# Design review of a minibinder against a Spirosoma ArsR-family regulator

The target was an ArsR-family DNA-binding transcriptional regulator from Spirosoma, possibly one domain of the full protein.

Target sequence: MIGEAQKINQLAQLADMLKALGQPLRIQIMMIIVKERIVSIPTLQDYLPGIDQFLLYSNLRYMHKKQLVKKLRKGRDVYYGLSEKALSAEFDTFFQNRSGDKAGFAHDRPSSEKTHVFA

Starting binder, 74 residues: QNMSESENEIIYRLLEILENILKKGIYMYEEKGGSLKDFKKAKKYFKKAVDALAEIAKNGSPKVKEKIEKLKKI

Structure prediction before any mutation:
Amino acid sequence: MIGEAQKINQLAQLADMLKALGQPLRIQIMMIIVKERIVSIPTLQDYLPGIDQFLLYSNLRYMHKKQLVKKLRKGRDVYYGLSEKALSAEFDTFFQNRSGDKAGFAHDRPSSEKTHVFA
Amino acid sequence: QNMSESENEIIYRLLEILENILKKGIYMYEEKGGSLKDFKKAKKYFKKAVDALAEIAKNGSPKVKEKIEKLKKI
Repeated sequence: MIGEAQKINQLAQLADMLKALGQPLRIQIMMIIVKERIVSIPTLQDYLPGIDQFLLYSNLRYMHKKQLVKKLRKGRDVYYGLSEKALSAEFDTFFQNRSGDKAGFAHDRPSSEKTHVFA
Repeated sequence: QNMSESENEIIYRLLEILENILKKGIYMYEEKGGSLKDFKKAKKYFKKAVDALAEIAKNGSPKVKEKIEKLKKI
């Protein structure tokens, strides 16, 4: 019975996710995550040269708290990806569109790093 | 200055994410007993997110700009 309160609060969670997207820097971070699928802090810094490191960390913490992004720990390294809660809100449409001809968009296939240079 | 094709595609997909989040919010409010307070909050922040994307995409493609204008009318 009490557990259903979390499910009923889904609308509040969706509002928080939308709030986290109401700022240009956080949108830029999301653009990079959508492009790369999973990002490290150094990867984000490469895309955002000159960004204050504390500002970047505080925005990532905020986005994680609002369940827009997920944290992935691998040893001492921390990575960020799009949270499952954001994906479930899309009714799985976003991944279906990306898994077609646009699979390279997810960068699971690091085409530039593994490409032969014959071109 | 025009944005790259890749940037336009990514922005368009973010606009789709925003739209789908709002559609889910409408469903939760209308069908699952979500609170009016939380629904109003979701609509408020949806508009703010669309405005922020519009700022980033001011030099975006016609397709991106059209999607933004559609979402602003919600």

The site was a mostly helical, largely hydrophobic surface that included target Leu11, Leu14, Leu18, Leu21, Ile27, Met31 and Val34. The binder lay against it with its first two helices. Every structure and binding outcome here was computed, and nothing was measured. Each variant was made by substitution in the best binder so far, called the reference, and compared with it.

1. With Lys23 to Tyr and Gly25 to Ala, predicted engagement with the target intensified, and this variant became the reference. Neither helix 1 position explained the gain directly: residue 23 had no stable contact before or after, and residue 25 still only grazed target Leu11 and Leu14. The binder shifted, bringing its Asn20 against target Ala89, while its Lys24 left target Phe91 and its Ile56 left target Pro24. Alanine may have steadied the helix, but neither substitution could be credited alone.

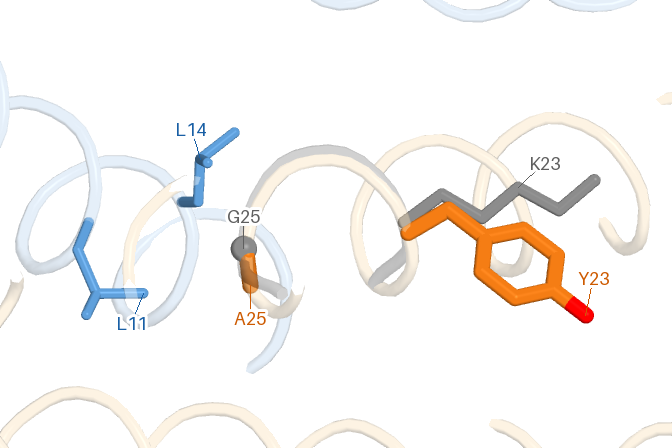
Lys23 to Tyr and Gly25 to Ala near target Leu11 and Leu14, with the old binder laid onto the new pose, old side chains gray, new ones orange and target residues blue. Only one of the repeated predictions is pictured each time, with dashes for its possible hydrogen bonds; a bond that most other predictions lack is treated as absent in the text.

2. The variant carrying Ile10 to His and Lys63 to Tyr kept about the same predicted affinity, and the reference stood. In helix 1, Ile10 had rested on target Met31, Val34 and Lys35; histidine held the latter two in a shifted pose, suggesting that a more polar side chain was acceptable here. Binder position 63, in helix 3, made no lasting contact as either residue.

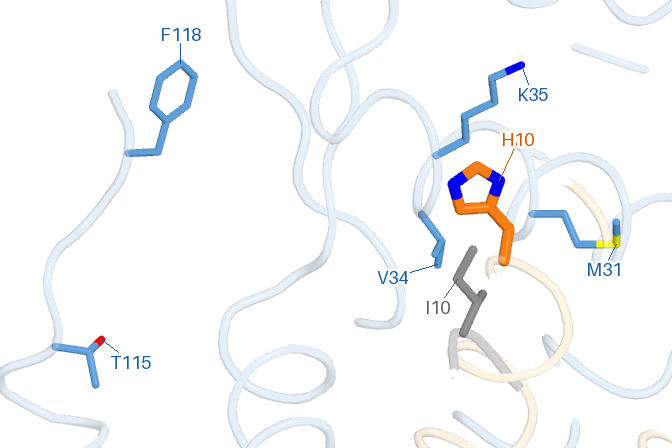
Ile10 to His, with target Met31, Val34 and Lys35.

3. When Leu53 was changed to Phe, computed binding went up, and this variant became the reference. Both side chains reached from helix 2 to target Ile27, and the larger ring plausibly filled that hydrophobic patch better. The binder also resettled: its Glu7, Ala25 and Tyr27 gained contacts with target Met31, Leu14 and Phe95, respectively. In exchange, binder Met28 left target Lys7, and binder Lys41 lost both target Ala15 and a salt bridge to target Asp16.

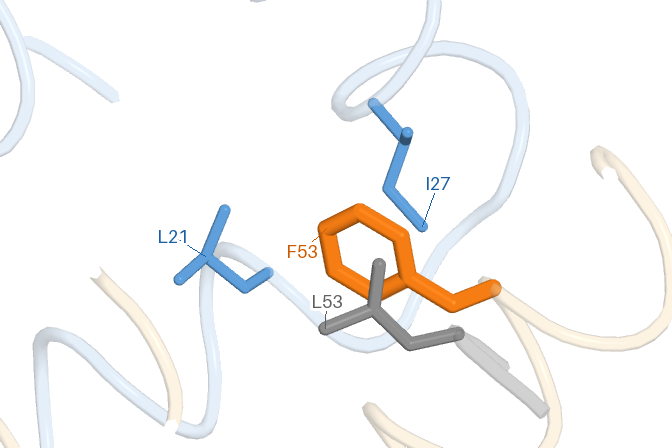
Leu53 to Phe, with target Leu21 and Ile27.

4. The Leu14 to Ile substitution seemed to do little for predicted binding and was not kept. Either isomer sat in helix 1 against target Met30, Met31 and Val34. That nonpolar patch apparently accepted a change in branching when size and chemistry were preserved.

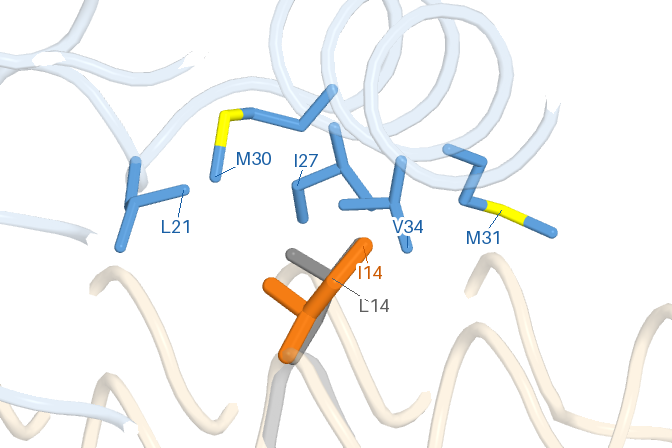
Binder Leu14 to Ile, with target Met30, Met31 and Val34.

5. For Tyr23 to Leu with Lys24 to Arg, modelled binding held steady against the reference, which was retained. Tyr23 had touched target Gln96, whereas leucine touched target Phe95. Arginine preserved lysine's contacts with target Leu14 and Phe95 and its salt bridge to target Asp92, as might be expected of another long, positively charged side chain.

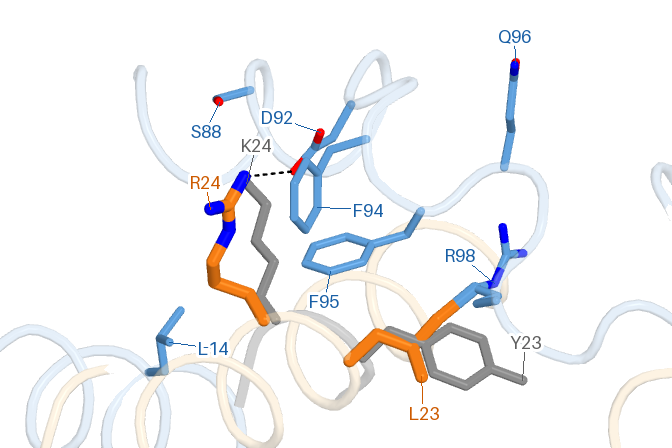
Tyr23 to Leu and Lys24 to Arg, with target Leu14, Asp92, Phe95 and Gln96.

6. The Lys24 to Met variant's predicted engagement remained steady, and it was set aside. Methionine gave up the salt bridge to target Asp92 but stayed against target Leu14 and Phe95 and added target Ala89. The long nonpolar stretch shared by lysine, arginine and methionine may have mattered more than charge, or the new packing may have offset the lost bridge.

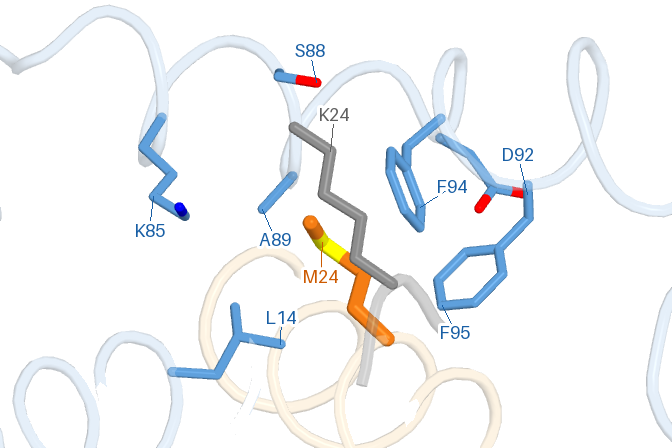
Lys24 to Met, with target Leu14, Ala89, Asp92 and Phe95.

7. When Glu7 to Gln and Ala49 to Glu were made together, predicted binding went down sharply, and the pair was rejected. Binder residue 7 lost its contact with target Met31. In helix 2, Ala49 had sat against target Leu21; glutamate kept that contact and hydrogen-bonded to the backbone of target Gly22. The binder moved, and despite some new packing elsewhere, its Arg13 lost a salt bridge to target Glu90 and its Asn20 lost both packing and a backbone hydrogen bond with target Ala89. A larger, charged group in a close hydrophobic spot was a plausible cause, though this variant alone could not separate the substitutions.

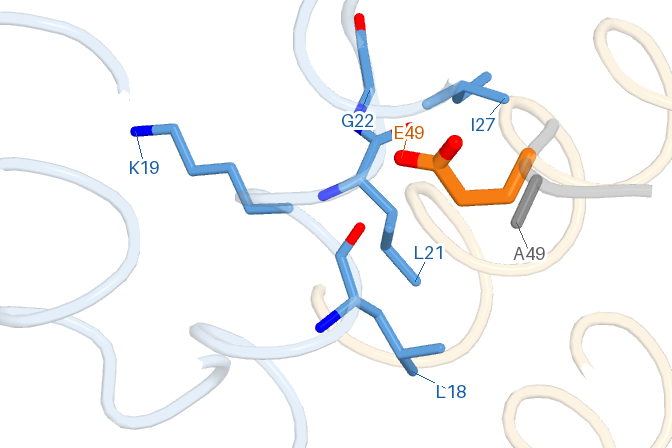
Ala49 to Glu, with target Leu18, Leu21 and Gly22.

8. The variant with Tyr23 to Ser and Met28 to Leu roughly kept its computed affinity and was not adopted. Serine dropped the contact with target Gln96, while leucine covered target Gln10 and Leu11 as methionine had. Binder Ala25 also eased off target Leu14. The lost contacts appeared dispensable, and either aliphatic side chain seemed to serve at binder position 28.

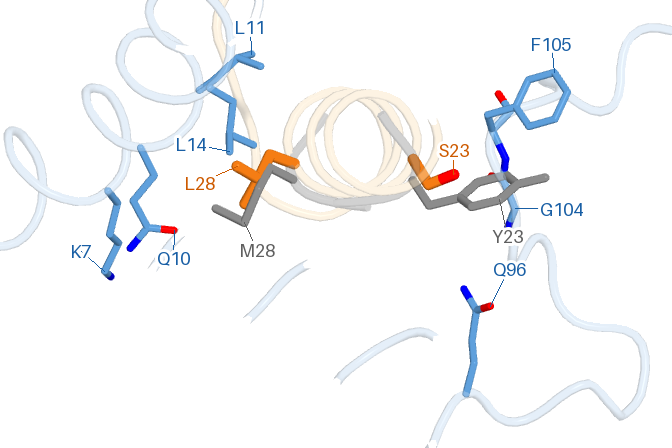
Tyr23 to Ser and Met28 to Leu, with target Gln10, Leu11, Leu14 and Gln96.

9. When Glu7 to Gln was made alone, predicted binding stayed put, as did the reference. Glutamine only brushed target Met31, where glutamate had packed, and binder Ile17 picked up target Ala89. This tolerance pointed to Ala49 to Glu as the likely source of the large loss in variant 7.

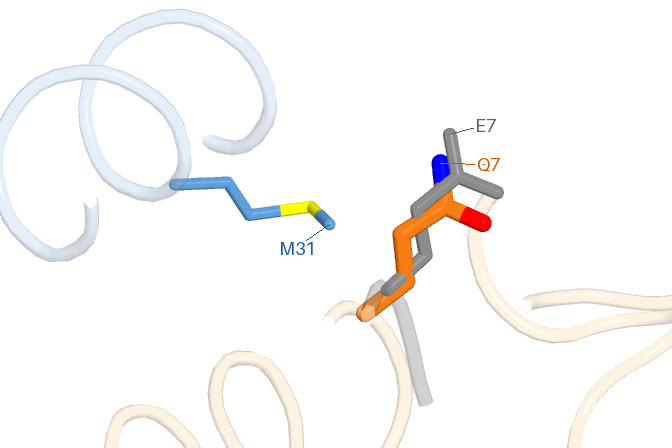
Glu7 to Gln, with target Met31.

10. The Tyr45 to Lys substitution seemed to make little difference to modelled binding and was not carried forward. From helix 2, tyrosine had covered target Ala15, Leu18 and Lys19; lysine retained the latter two, presumably through its hydrocarbon stem. Binder Lys41 regained target Ala15 and the salt bridge to target Asp16, which may have compensated for the missing ring.

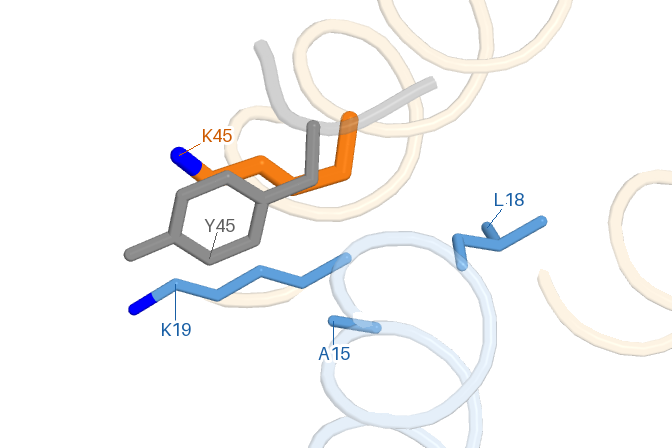
Tyr45 to Lys, with target Ala15, Leu18 and Lys19.

11. For Ile56 to Leu, predicted binding held level with the reference, so isoleucine stayed. Both residues lay in helix 2 against target Pro24, Ile27 and Gln28. As at binder position 14, the exact branching of a hydrophobic side chain appeared unimportant.

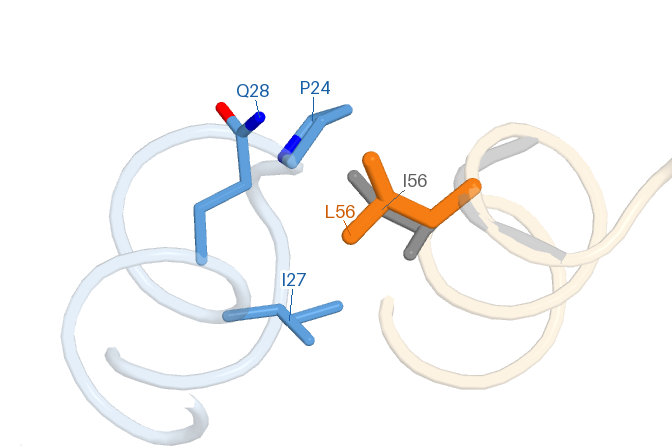
Ile56 to Leu, with target Pro24, Ile27 and Gln28 and the old binder laid onto the new pose.

12. With Glu19 to Gln and Lys43 to Leu, computed engagement remained much the same, and neither was kept. Binder Glu19 had only skimmed target Gln96, whereas glutamine hydrogen-bonded to it. Binder position 43 had no persistent partner either way, and binder Glu55 settled onto target Pro24. The new hydrogen bond may have added little because water competes for such groups at an interface's edge.

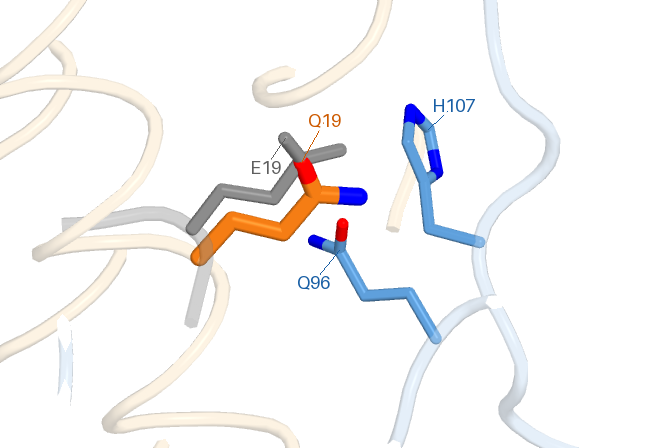
Glu19 to Gln, with target Gln96 and His107.

13. The Ile56 to Phe variant kept its predicted affinity without displacing the reference. The ring held target Ile27 and Gln28 and exchanged target Pro24 for Met31. Elsewhere, gains such as binder Asn20 against target Thr93 came with losses such as binder Ala49 against target Leu21. Extra bulk here seemed to redistribute the packing without improving it.

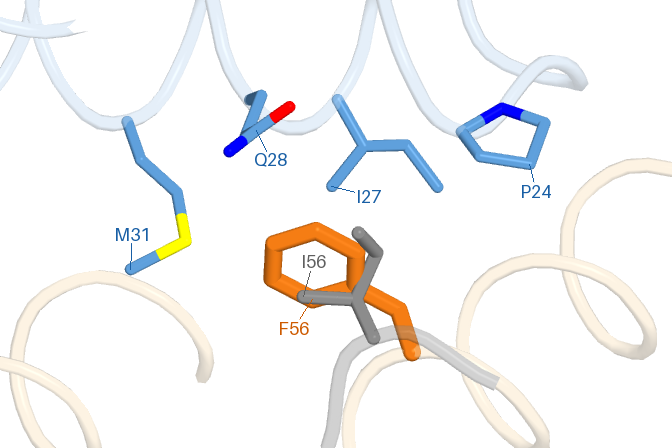
Ile56 to Phe, with target Pro24, Ile27, Gln28 and Met31.

14. When Ala52 to Tyr and Glu55 to Gln were combined, predicted binding went down, and both were rejected. Ala52 had faced target Gly22, Gln23 and Pro24, at the turn between two helices; tyrosine kept these and reached target Ile27. Binder residue 55 lost its faint touch on target Pro24. Binder Lys41 regained target Ala15 and Asp16, but binder Glu7, Tyr27 and Tyr45 came off target Met31, Phe95 and Ala15, respectively. The large ring may have crowded the turn, although neither substitution was tested alone.

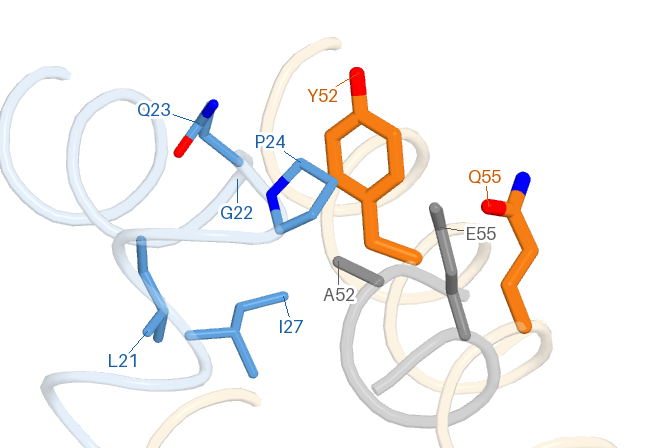
Ala52 to Tyr and Glu55 to Gln, with target Gly22, Gln23, Pro24 and Ile27.

15. The Tyr23 to Asp substitution seemed neutral for computed binding, and tyrosine was retained. Aspartate made no stable contact in place of tyrosine's with target Gln96, and binder Tyr27 left target Phe95. Together with the leucine and serine variants, this suggested that binder position 23 did not need a ring.

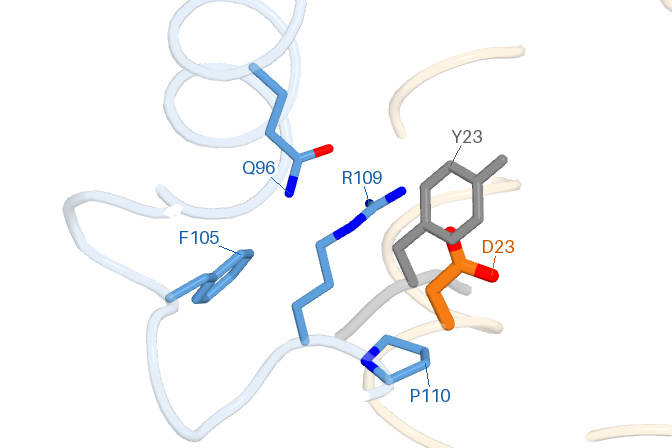
Tyr23 to Asp, with target Gln96, Phe105, Arg109 and Pro110.

16. For Leu18 to Asn, modelled binding held steady, leaving the reference unchanged. Asparagine lay against target Leu21 from helix 1 as leucine had, while binder Tyr27 gained target Phe94 and binder Glu55 gained target Pro24. A polar amide against a leucine would ordinarily carry a cost, and the contacts did not clearly explain the tolerance.

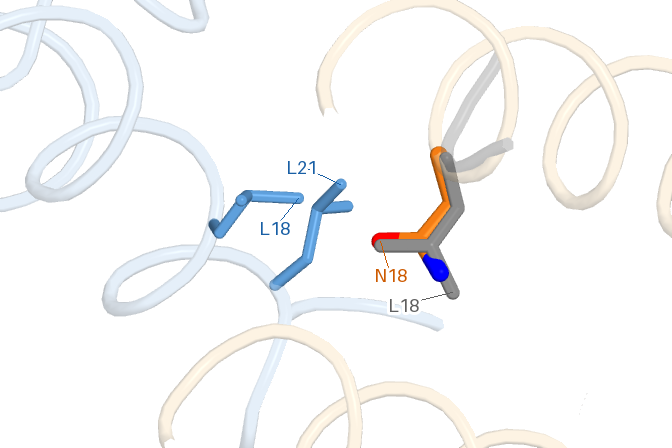
Binder Leu18 to Asn, with target Leu18 and Leu21.

17. The Ala25 to Gly variant's predicted engagement remained steady, and alanine stayed. Removing the methyl group reduced packing against target Leu14 to a light touch on target Leu11 and Leu14. Ala25 therefore seemed unnecessary once binder Phe53 was present, and the source of the gain in variant 1 remained unresolved.

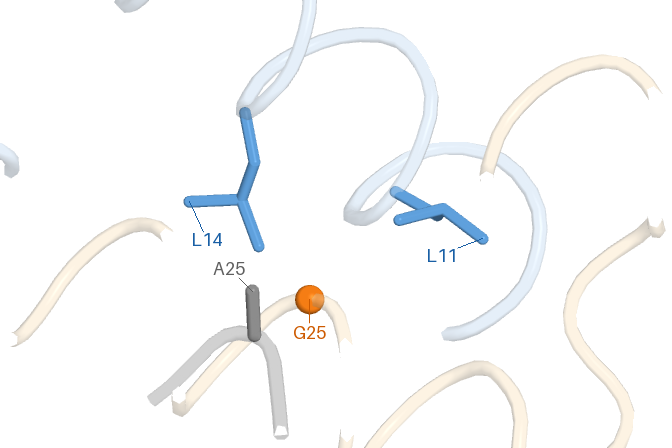
Ala25 to Gly, with target Leu11 and Leu14.

The best design overall was variant 3, carrying Lys23 to Tyr, Gly25 to Ala and Leu53 to Phe. Its predicted binding was far better than the starting binder's, and its interface was modelled with confidence.

Final binder: QNMSESENEIIYRLLEILENILYKAIYMYEEKGGSLKDFKKAKKYFKKAVDAFAEIAKNGSPKVKEKIEKLKKI

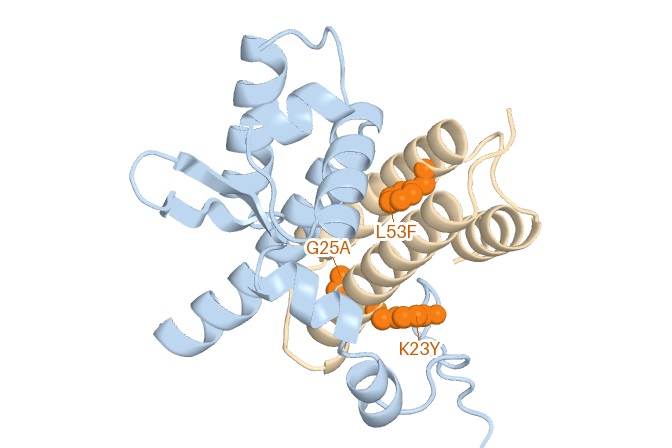
The final complex, with the target pale blue, the binder pale orange and side chains that differ from the start as orange spheres.

The predictions favored a largely hydrophobic face across two binder helices. On helix 1, binder Ile10, Ile11 and Leu14 covered the patch around target Met31, while binder Ile21 and Met28 lay along target Leu11, Leu14 and Leu18. Leucine or isoleucine suited binder position 14, methionine or leucine suited 28, and a long side chain, positive or neutral, suited 24. Binder positions 10 and 18 tolerated polar replacements, and 23 accepted varied chemistry. Binder Arg13 and Asn20 added polar links to target Glu90, Ala89 and Gln96, though they were never varied, nor were binder Ile11 and Ile21.

On helix 2, the clearest predicted preference was for phenylalanine over leucine at binder position 53, against target Ile27. Binder position 56 accepted every hydrophobic residue tried, and 45 accepted tyrosine or lysine. The predictions favored keeping alanine at binder positions 49 and 52, where the helix passed close to target Leu21 through Pro24. The substitutions to avoid were a larger, charged side chain at 49 and, less certainly, a bulky aromatic one at 52.